Interviewer: The target is a type II toxin-antitoxin system HigB family toxin from Deinococcus.

Target sequence: MGQRAAVSCRVFISSLPFMRSSHRLSRAMNVITSATLRRVQDEYPDAADALEDWHTIVRRTTFGTFADIRDTFATASWVGPDYVIFNIRGNHYRLITRVNFPYQSFFLKHFLTHADYDHWQP

Starting binder: QNPSPEQFERDVEEFAKYVAEDLEEFGKDDPEFQRLYARLEELKAQGASPDELWAILLQLNNLAEELAAQ

The predicted pose of the binder on its target:
Amino acid sequence: MGQRAAVSCRVFISSLPFMRSSHRLSRAMNVITSATLRRVQDEYPDAADALEDWHTIVRRTTFGTFADIRDTFATASWVGPDYVIFNIRGNHYRLITRVNFPYQSFFLKHFLTHADYDHWQP
Amino acid sequence: QNPSPEQFERDVEEFAKYVAEDLEEFGKDDPEFQRLYARLEELKAQGASPDELWAILLQLNNLAEELAAQ
Repeated sequence: MGQRAAVSCRVFISSLPFMRSSHRLSRAMNVITSATLRRVQDEYPDAADALEDWHTIVRRTTFGTFADIRDTFATASWVGPDYVIFNIRGNHYRLITRVNFPYQSFFLKHFLTHADYDHWQP
Repeated sequence: QNPSPEQFERDVEEFAKYVAEDLEEFGKDDPEFQRLYARLEELKAQGASPDELWAILLQLNNLAEELAAQ
């Protein structure tokens, strides 16, 4: 039995063999690791919703370059050679990642307050 | 813009470290995780390519996410 309920802007989906979310997201970014992200959300409950929003977007989006990332996350920063820093919960936190575009992956490196980020070095 | 072969090998090793943490947190009590992790170790011992290791690391990552959601 599928997700055939009349959803708002989303086509009703079933457990159709072709449209498993994991299938359709095979080209979307991987988060390394998703369990690590959950641990961060548990440690920082006031950021948990913002991190979940970030995770949802990332897992459904293909990014080929940093410019693509900036198109979706306008405040993201690049710190060479491969760090991408995301603002989480407005200006309160920085999620520091390393990106591997060919393998479509973000490695979760650090989650820092704004103040701690001022002292961060790659 | 593509990582060097050396960087990709480093990325495989880093991914494996994250998965080892997931083993300690979730996988010790899950036979499927243990079997897949043993397969990862088998492939490493056989000199499997970084691409082969990456594929099984992704399977472990997905399973850890499922276990963490329980």

Designer: Every structure and outcome here is a computed prediction, with nothing measured in an experiment.

Interviewer: The first round is P3D, in the binder's opening loop. How does it fare?

Designer: It is a predicted gain and becomes the running best. Binder Pro3 rests against target Pro102, whereas aspartate finds no lasting partner, and binder Asn2 lets go of Pro102 too. These contacts don't explain the improvement.

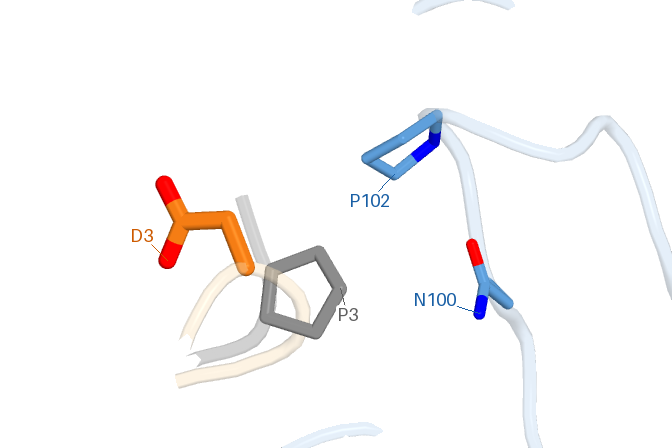
P3D near target Asn100 and Pro102, with the old side chain gray, the new one orange and target residues blue. These views use one predicted model apiece and draw its polar contacts as dashes; a bond that most other predictions lack is treated as absent in the text.

Interviewer: With Asp3 carried forward, what about D22T in the first helix?

Designer: That brings a large predicted loss. Binder Asp22 hydrogen-bonds to target Thr33 and forms a salt bridge with target Arg39. Threonine, uncharged and branched near the backbone, keeps neither interaction and only grazes target Ala35, which probably accounts for the drop.

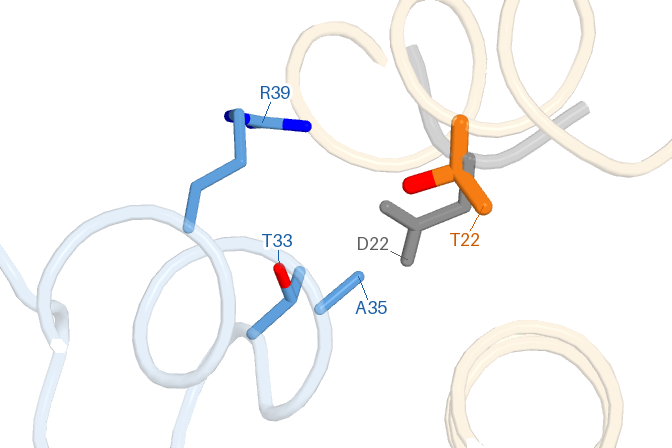
D22T with target Thr33, Ala35 and Arg39.

Interviewer: And N61I, in the third helix?

Designer: It comes out far behind in the prediction. Binder Asn61 lies against target Thr33 and hydrogen-bonds to the target backbone at Val31 and Ser34. An isoleucine side chain cannot make such bonds, a plausible cause, though the variant has no reliable placement to inspect.

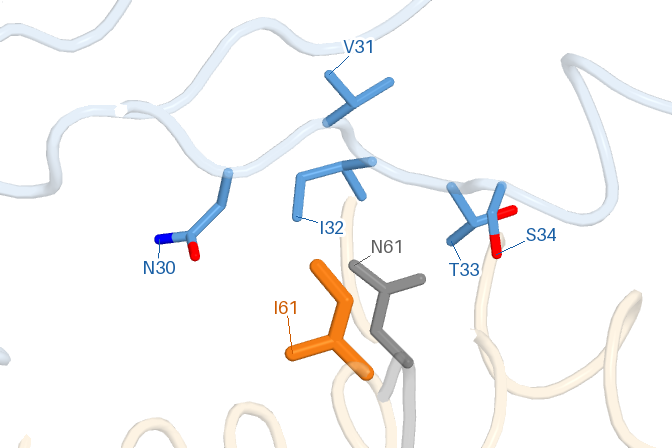
N61I beside the target stretch from Asn30 to Ser34.

Interviewer: What happens when Y18H, E25A and L58F change the first and third helices together?

Designer: A large predicted loss, with a shifted pose. Binder Tyr18 lies across target Ile32, Thr33 and Thr36 and hydrogen-bonds to the backbone of target Leu108. The shorter histidine stays on Ile32 and Thr33 but bonds to Thr36 instead. Binder Ala25 gives up glutamate's salt bridge to target Arg39, and binder Asp22 loses its own. Binder Phe58 keeps leucine's contact with target Asn30 and adds target Tyr103. Losing the charge pairing at Arg39 may matter, but no swap can be blamed alone.

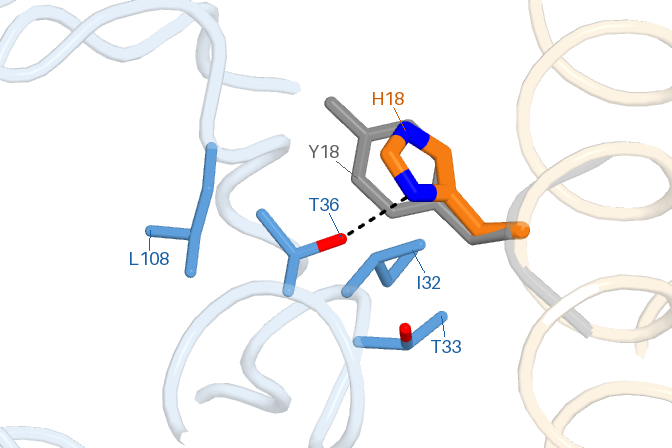
Y18H with target Ile32, Thr33, Thr36 and Leu108, the old binder overlaid on the new pose.

Interviewer: How about E14R, E25D and W54L, on the same helices?

Designer: They fall far behind in the prediction. In the running best, binder Glu14 pairs with target Arg98 and Lys109, binder Glu25 pairs with target Arg39, and binder Trp54 covers target Ile32, Tyr103, Ser105 and Phe107. The swaps reverse a charge, shorten an acid and remove a broad ring all at once. The resulting pose is too uncertain to say which contacts survive.

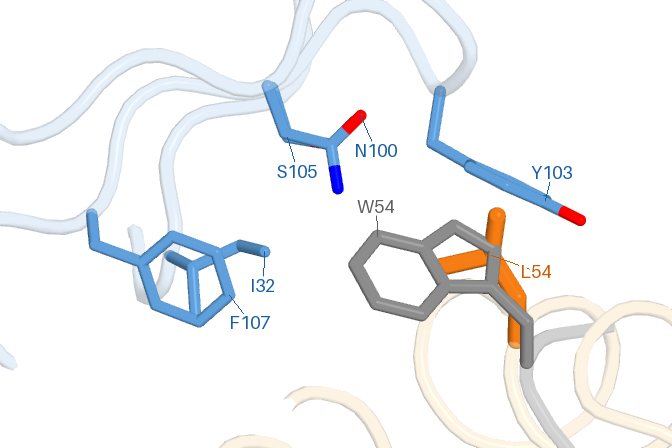
W54L with target Ile32, Tyr103, Ser105 and Phe107, the variant overlaid on the earlier design's pose.

Interviewer: What does E14K do by itself?

Designer: It produces a large predicted loss. Glutamate's salt bridges to target Arg98 and Lys109 disappear, along with its contact with target Phe107. Lysine puts a positive charge near Arg98, and binder Asp11 also loses its bridge to that arginine. This basic patch appears to need acidic partners.

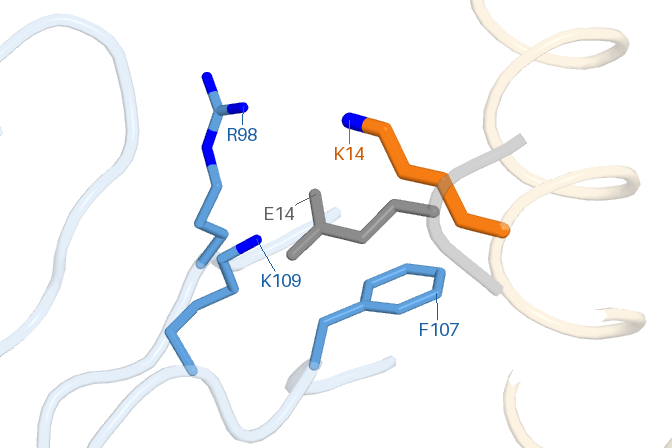
E14K with target Arg98, Phe107 and Lys109.

Interviewer: And D22K, further along the first helix?

Designer: Again the predicted loss is large. The binder can no longer be placed with confidence, so the new contacts are unknown. Lysine replaces the acid that pairs with target Arg39, and I infer that, like threonine, it lacks the negative charge suited to this spot.

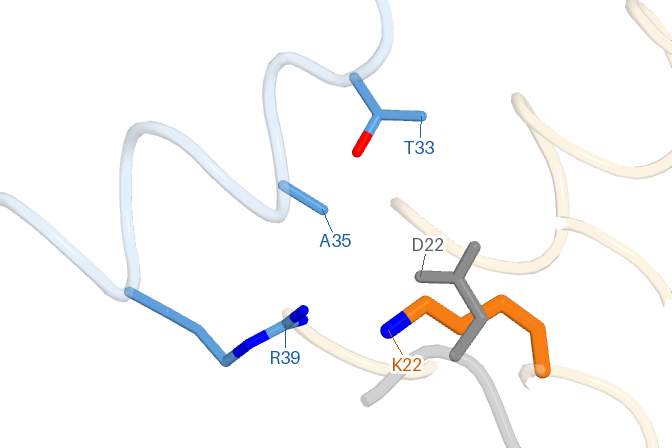
D22K with target Thr33, Ala35 and Arg39.

Interviewer: The next round combines Q1M at the binder's tip with L58Y and E65N in the third helix. What is the result?

Designer: It comes out behind in the prediction. Binder Met1 drops glutamine's contact with target Pro81, while binder Tyr58 sits against target Asn30 as leucine does. Binder Asn65 still touches target Ser34, but lacks glutamate's hydrogen bond to it and the salt bridge to target Arg59. That may outweigh new contacts made by binder Tyr18 and Asn61, although the swaps' effects cannot be separated.

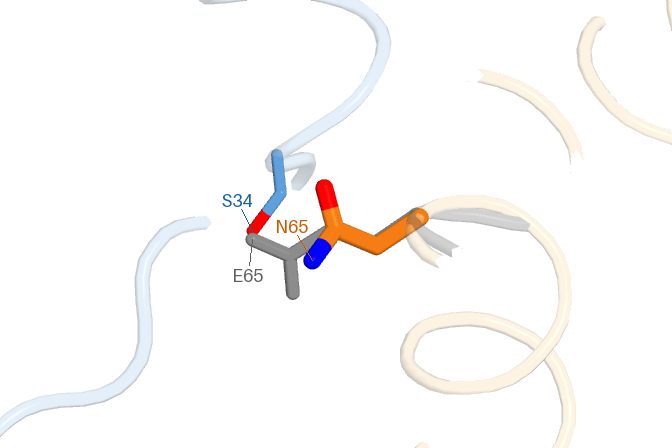
E65N with target Ser34, the old binder overlaid on the new pose.

Interviewer: What about F8W, early in the first helix?

Designer: The prediction is essentially level, so the running best stays. Either ring leans on target Tyr103, and the larger one seems to add nothing useful.

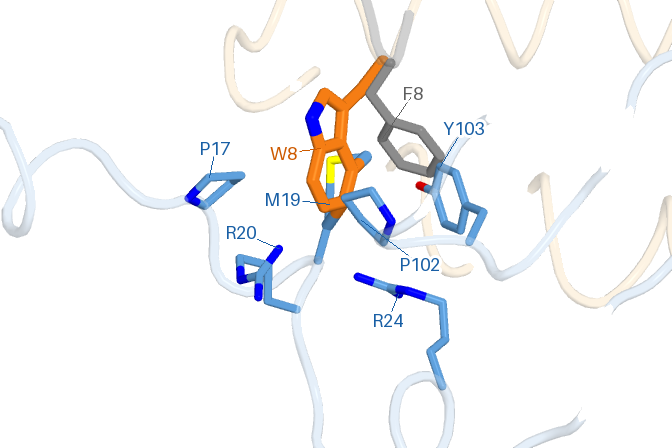
F8W with target residues including Pro102 and Tyr103, the old binder overlaid on the new pose.

Interviewer: And the same swap two helical turns along, F15W?

Designer: That one lands far behind in the prediction. Tryptophan keeps phenylalanine's contact with target Ile32 and reaches target Phe107, but binder Trp54 loses touch with Ile32. The bulkier ring may crowd its neighbour on this shared hydrophobic surface.

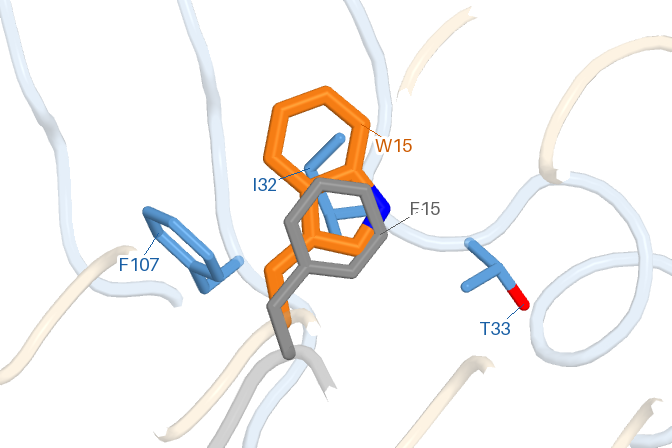
F15W with target Ile32, Thr33 and Phe107.

Interviewer: How does W54L fare alone?

Designer: It is a predicted loss. Where tryptophan spans target Ile32, Tyr103, Ser105 and Phe107, leucine reaches only Tyr103. The pose shifts, and although binder Phe8 and Asp11 find new partners, Asp11 loses target Asn100 and binder Glu14 loses target Arg98 and Phe107. The broad ring probably helps seat the whole binder.

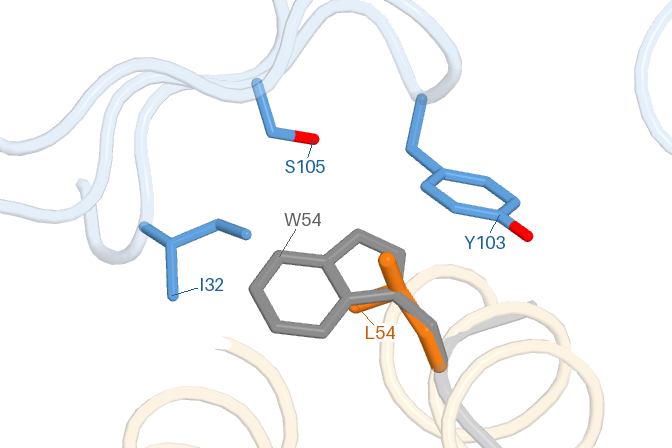
W54L with target Ile32, Tyr103 and Ser105, the old binder overlaid on the new pose.

Interviewer: What comes of E25P in the first helix with D51Y and N61Y in the third?

Designer: The set comes out behind in the prediction. Binder Pro25 gives up the salt bridge to target Arg39, and proline generally strains a helix. Binder Tyr51 rests on target Tyr103 in place of aspartate's hydrogen bond. Binder Tyr61 preserves the bonds to the target backbone at Val31 and Ser34 and adds contact with target Ile32. The pose moves, again parting binder Glu14 from target Arg98, and any of the swaps could contribute.

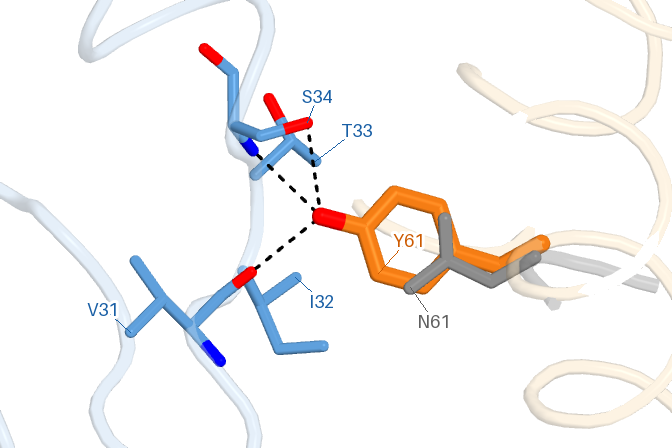
N61Y with target Val31, Ile32, Thr33 and Ser34, the old binder overlaid on the new pose.

Interviewer: And if N61Y comes with Y18D and E65Q?

Designer: Then there is a large predicted loss. Of tyrosine's partners, binder Asp18 keeps only target Thr33. Binder Tyr61 lies along target Asn30 to Thr33, retaining the backbone bond to Val31 but not Ser34. Binder Gln65 bonds to target Ser34 but has no charge to pair with target Arg59, and the pose shifts. Putting a small acid beside a partly hydrophobic surface at binder position 18 looks costly, but this round doesn't isolate it.

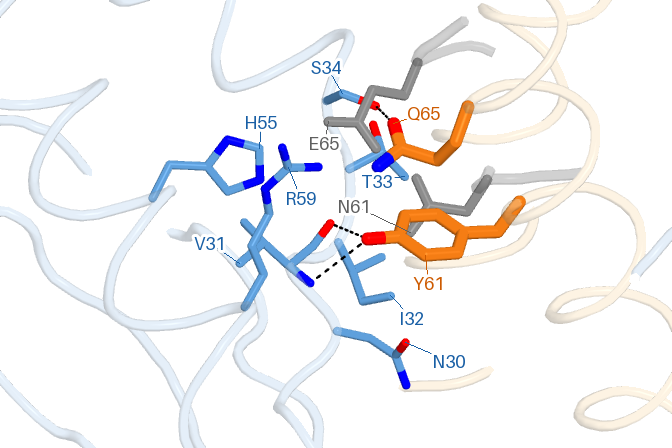
N61Y and E65Q with target Asn30 to Ser34, His55 and Arg59.

Interviewer: What does L58D do in the third helix?

Designer: It comes out ahead in the prediction and joins Asp3 in the running best. Leucine simply rests against target Asn30, while aspartate hydrogen-bonds to it and forms a salt bridge with target Arg27. Binder Tyr18 also picks up target Phe107. An acid seems a better match than a hydrocarbon for this polar, positively charged spot.

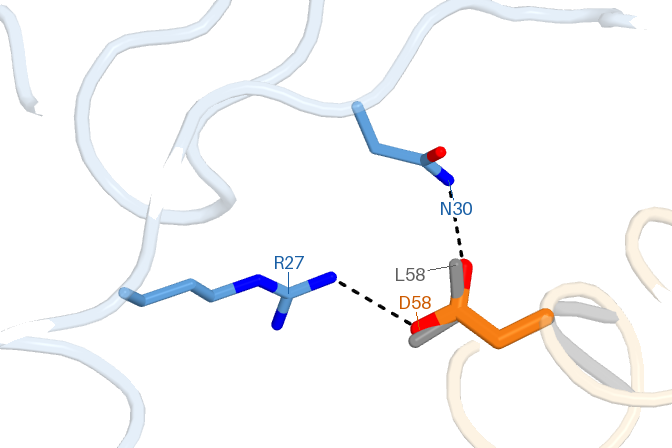
L58D with target Arg27 and Asn30, the old binder overlaid on the new pose.

Interviewer: On that background, how do D3A, F8N and F15Y fare?

Designer: Together they give a predicted gain, and all are carried forward. Binder Ala3 touches target Pro102, where aspartate has no steady contact. Binder Asn8 gives up phenylalanine's contact with Pro102, stays against target Tyr103 and adds a hydrogen bond to target Asn100. Binder Tyr15 keeps target Ile32 and reaches target Phe107, without the loss of a binder Trp54 contact seen with F15W. Each is plausibly useful, but the credit belongs to the group.

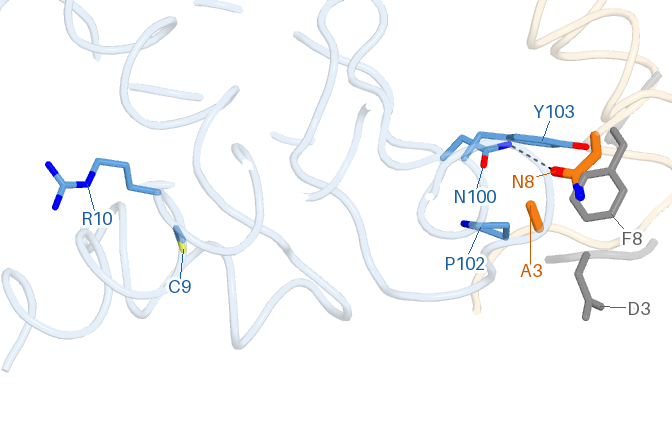
F8N and D3A with target residues including Asn100, Pro102 and Tyr103.

Interviewer: What about D22N in the first helix?

Designer: A predicted loss. Asparagine only brushes target Thr33, Ala35 and Arg39, without aspartate's hydrogen bond or salt bridge. Binder Tyr18 stops packing against target Leu108, though binder Gln7 and Tyr15 gain hydrogen bonds to target Asp82 and Asn30 respectively. Since asparagine is nearly aspartate's shape, this points to the charge, in agreement with the threonine and lysine swaps.

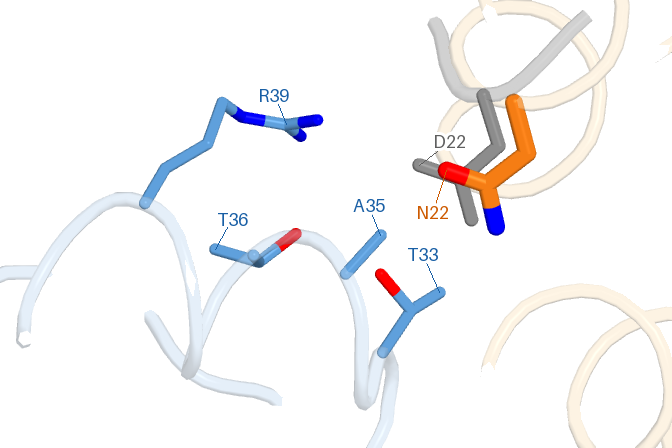
D22N with target Thr33, Ala35, Thr36 and Arg39.

Interviewer: And A3T, back in the opening loop?

Designer: It roughly ties in the prediction, so alanine stays. Both side chains sit against target Pro102, and threonine's hydroxyl adds no bond to the target.

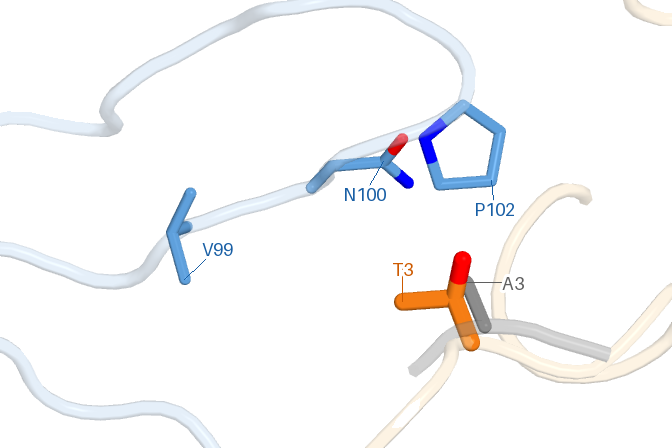
A3T with target Val99, Asn100 and Pro102.

Interviewer: Which design is best overall?

Designer: The one carrying P3A, F8N, F15Y and L58D relative to the start. It comes out far ahead of the starting binder in the prediction, with a confidently modelled interface.

Final binder: QNASPEQNERDVEEYAKYVAEDLEEFGKDDPEFQRLYARLEELKAQGASPDELWAILDQLNNLAEELAAQ

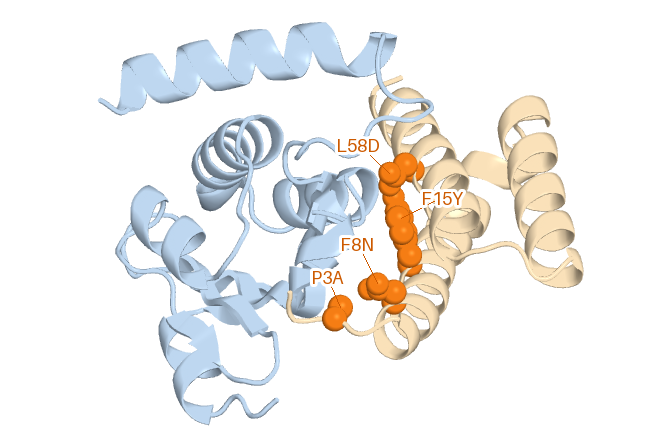
The whole final complex, with the target pale blue, the binder pale orange and side chains that differ from the start as orange spheres.

Interviewer: So what does this target want from a binder?

Designer: The predictions favor acids facing its basic residues: binder Asp11 and Glu14 at target Arg98, Glu14 also at target Lys109, binder Asp22 and Glu25 at target Arg39, and binder Glu65 at target Arg59. Single swaps support this most directly at binder positions 14 and 22. Aspartate is also favored at binder position 58, where the final model keeps the hydrogen bond to target Asn30, though not the bridge to target Arg27.

They also favor aromatic rings over target Ile32 and Phe107, supplied by binder Tyr15, Tyr18 and Trp54. Around those sit hydrogen-bonding side chains: binder Asn61 to the target backbone at Val31 and Ser34, binder Asp51 to target Tyr103, and binder Asn8 to target Asn100. Binder positions 3 and 8 tolerate some variety.

In the binder, the predictions argue against a positive charge at 14, removing the acid at 22, tryptophan at 15, shrinking Trp54 to leucine, and isoleucine at 61. Replacing Tyr18 with something shorter also looks risky, though that evidence comes only from combined swaps.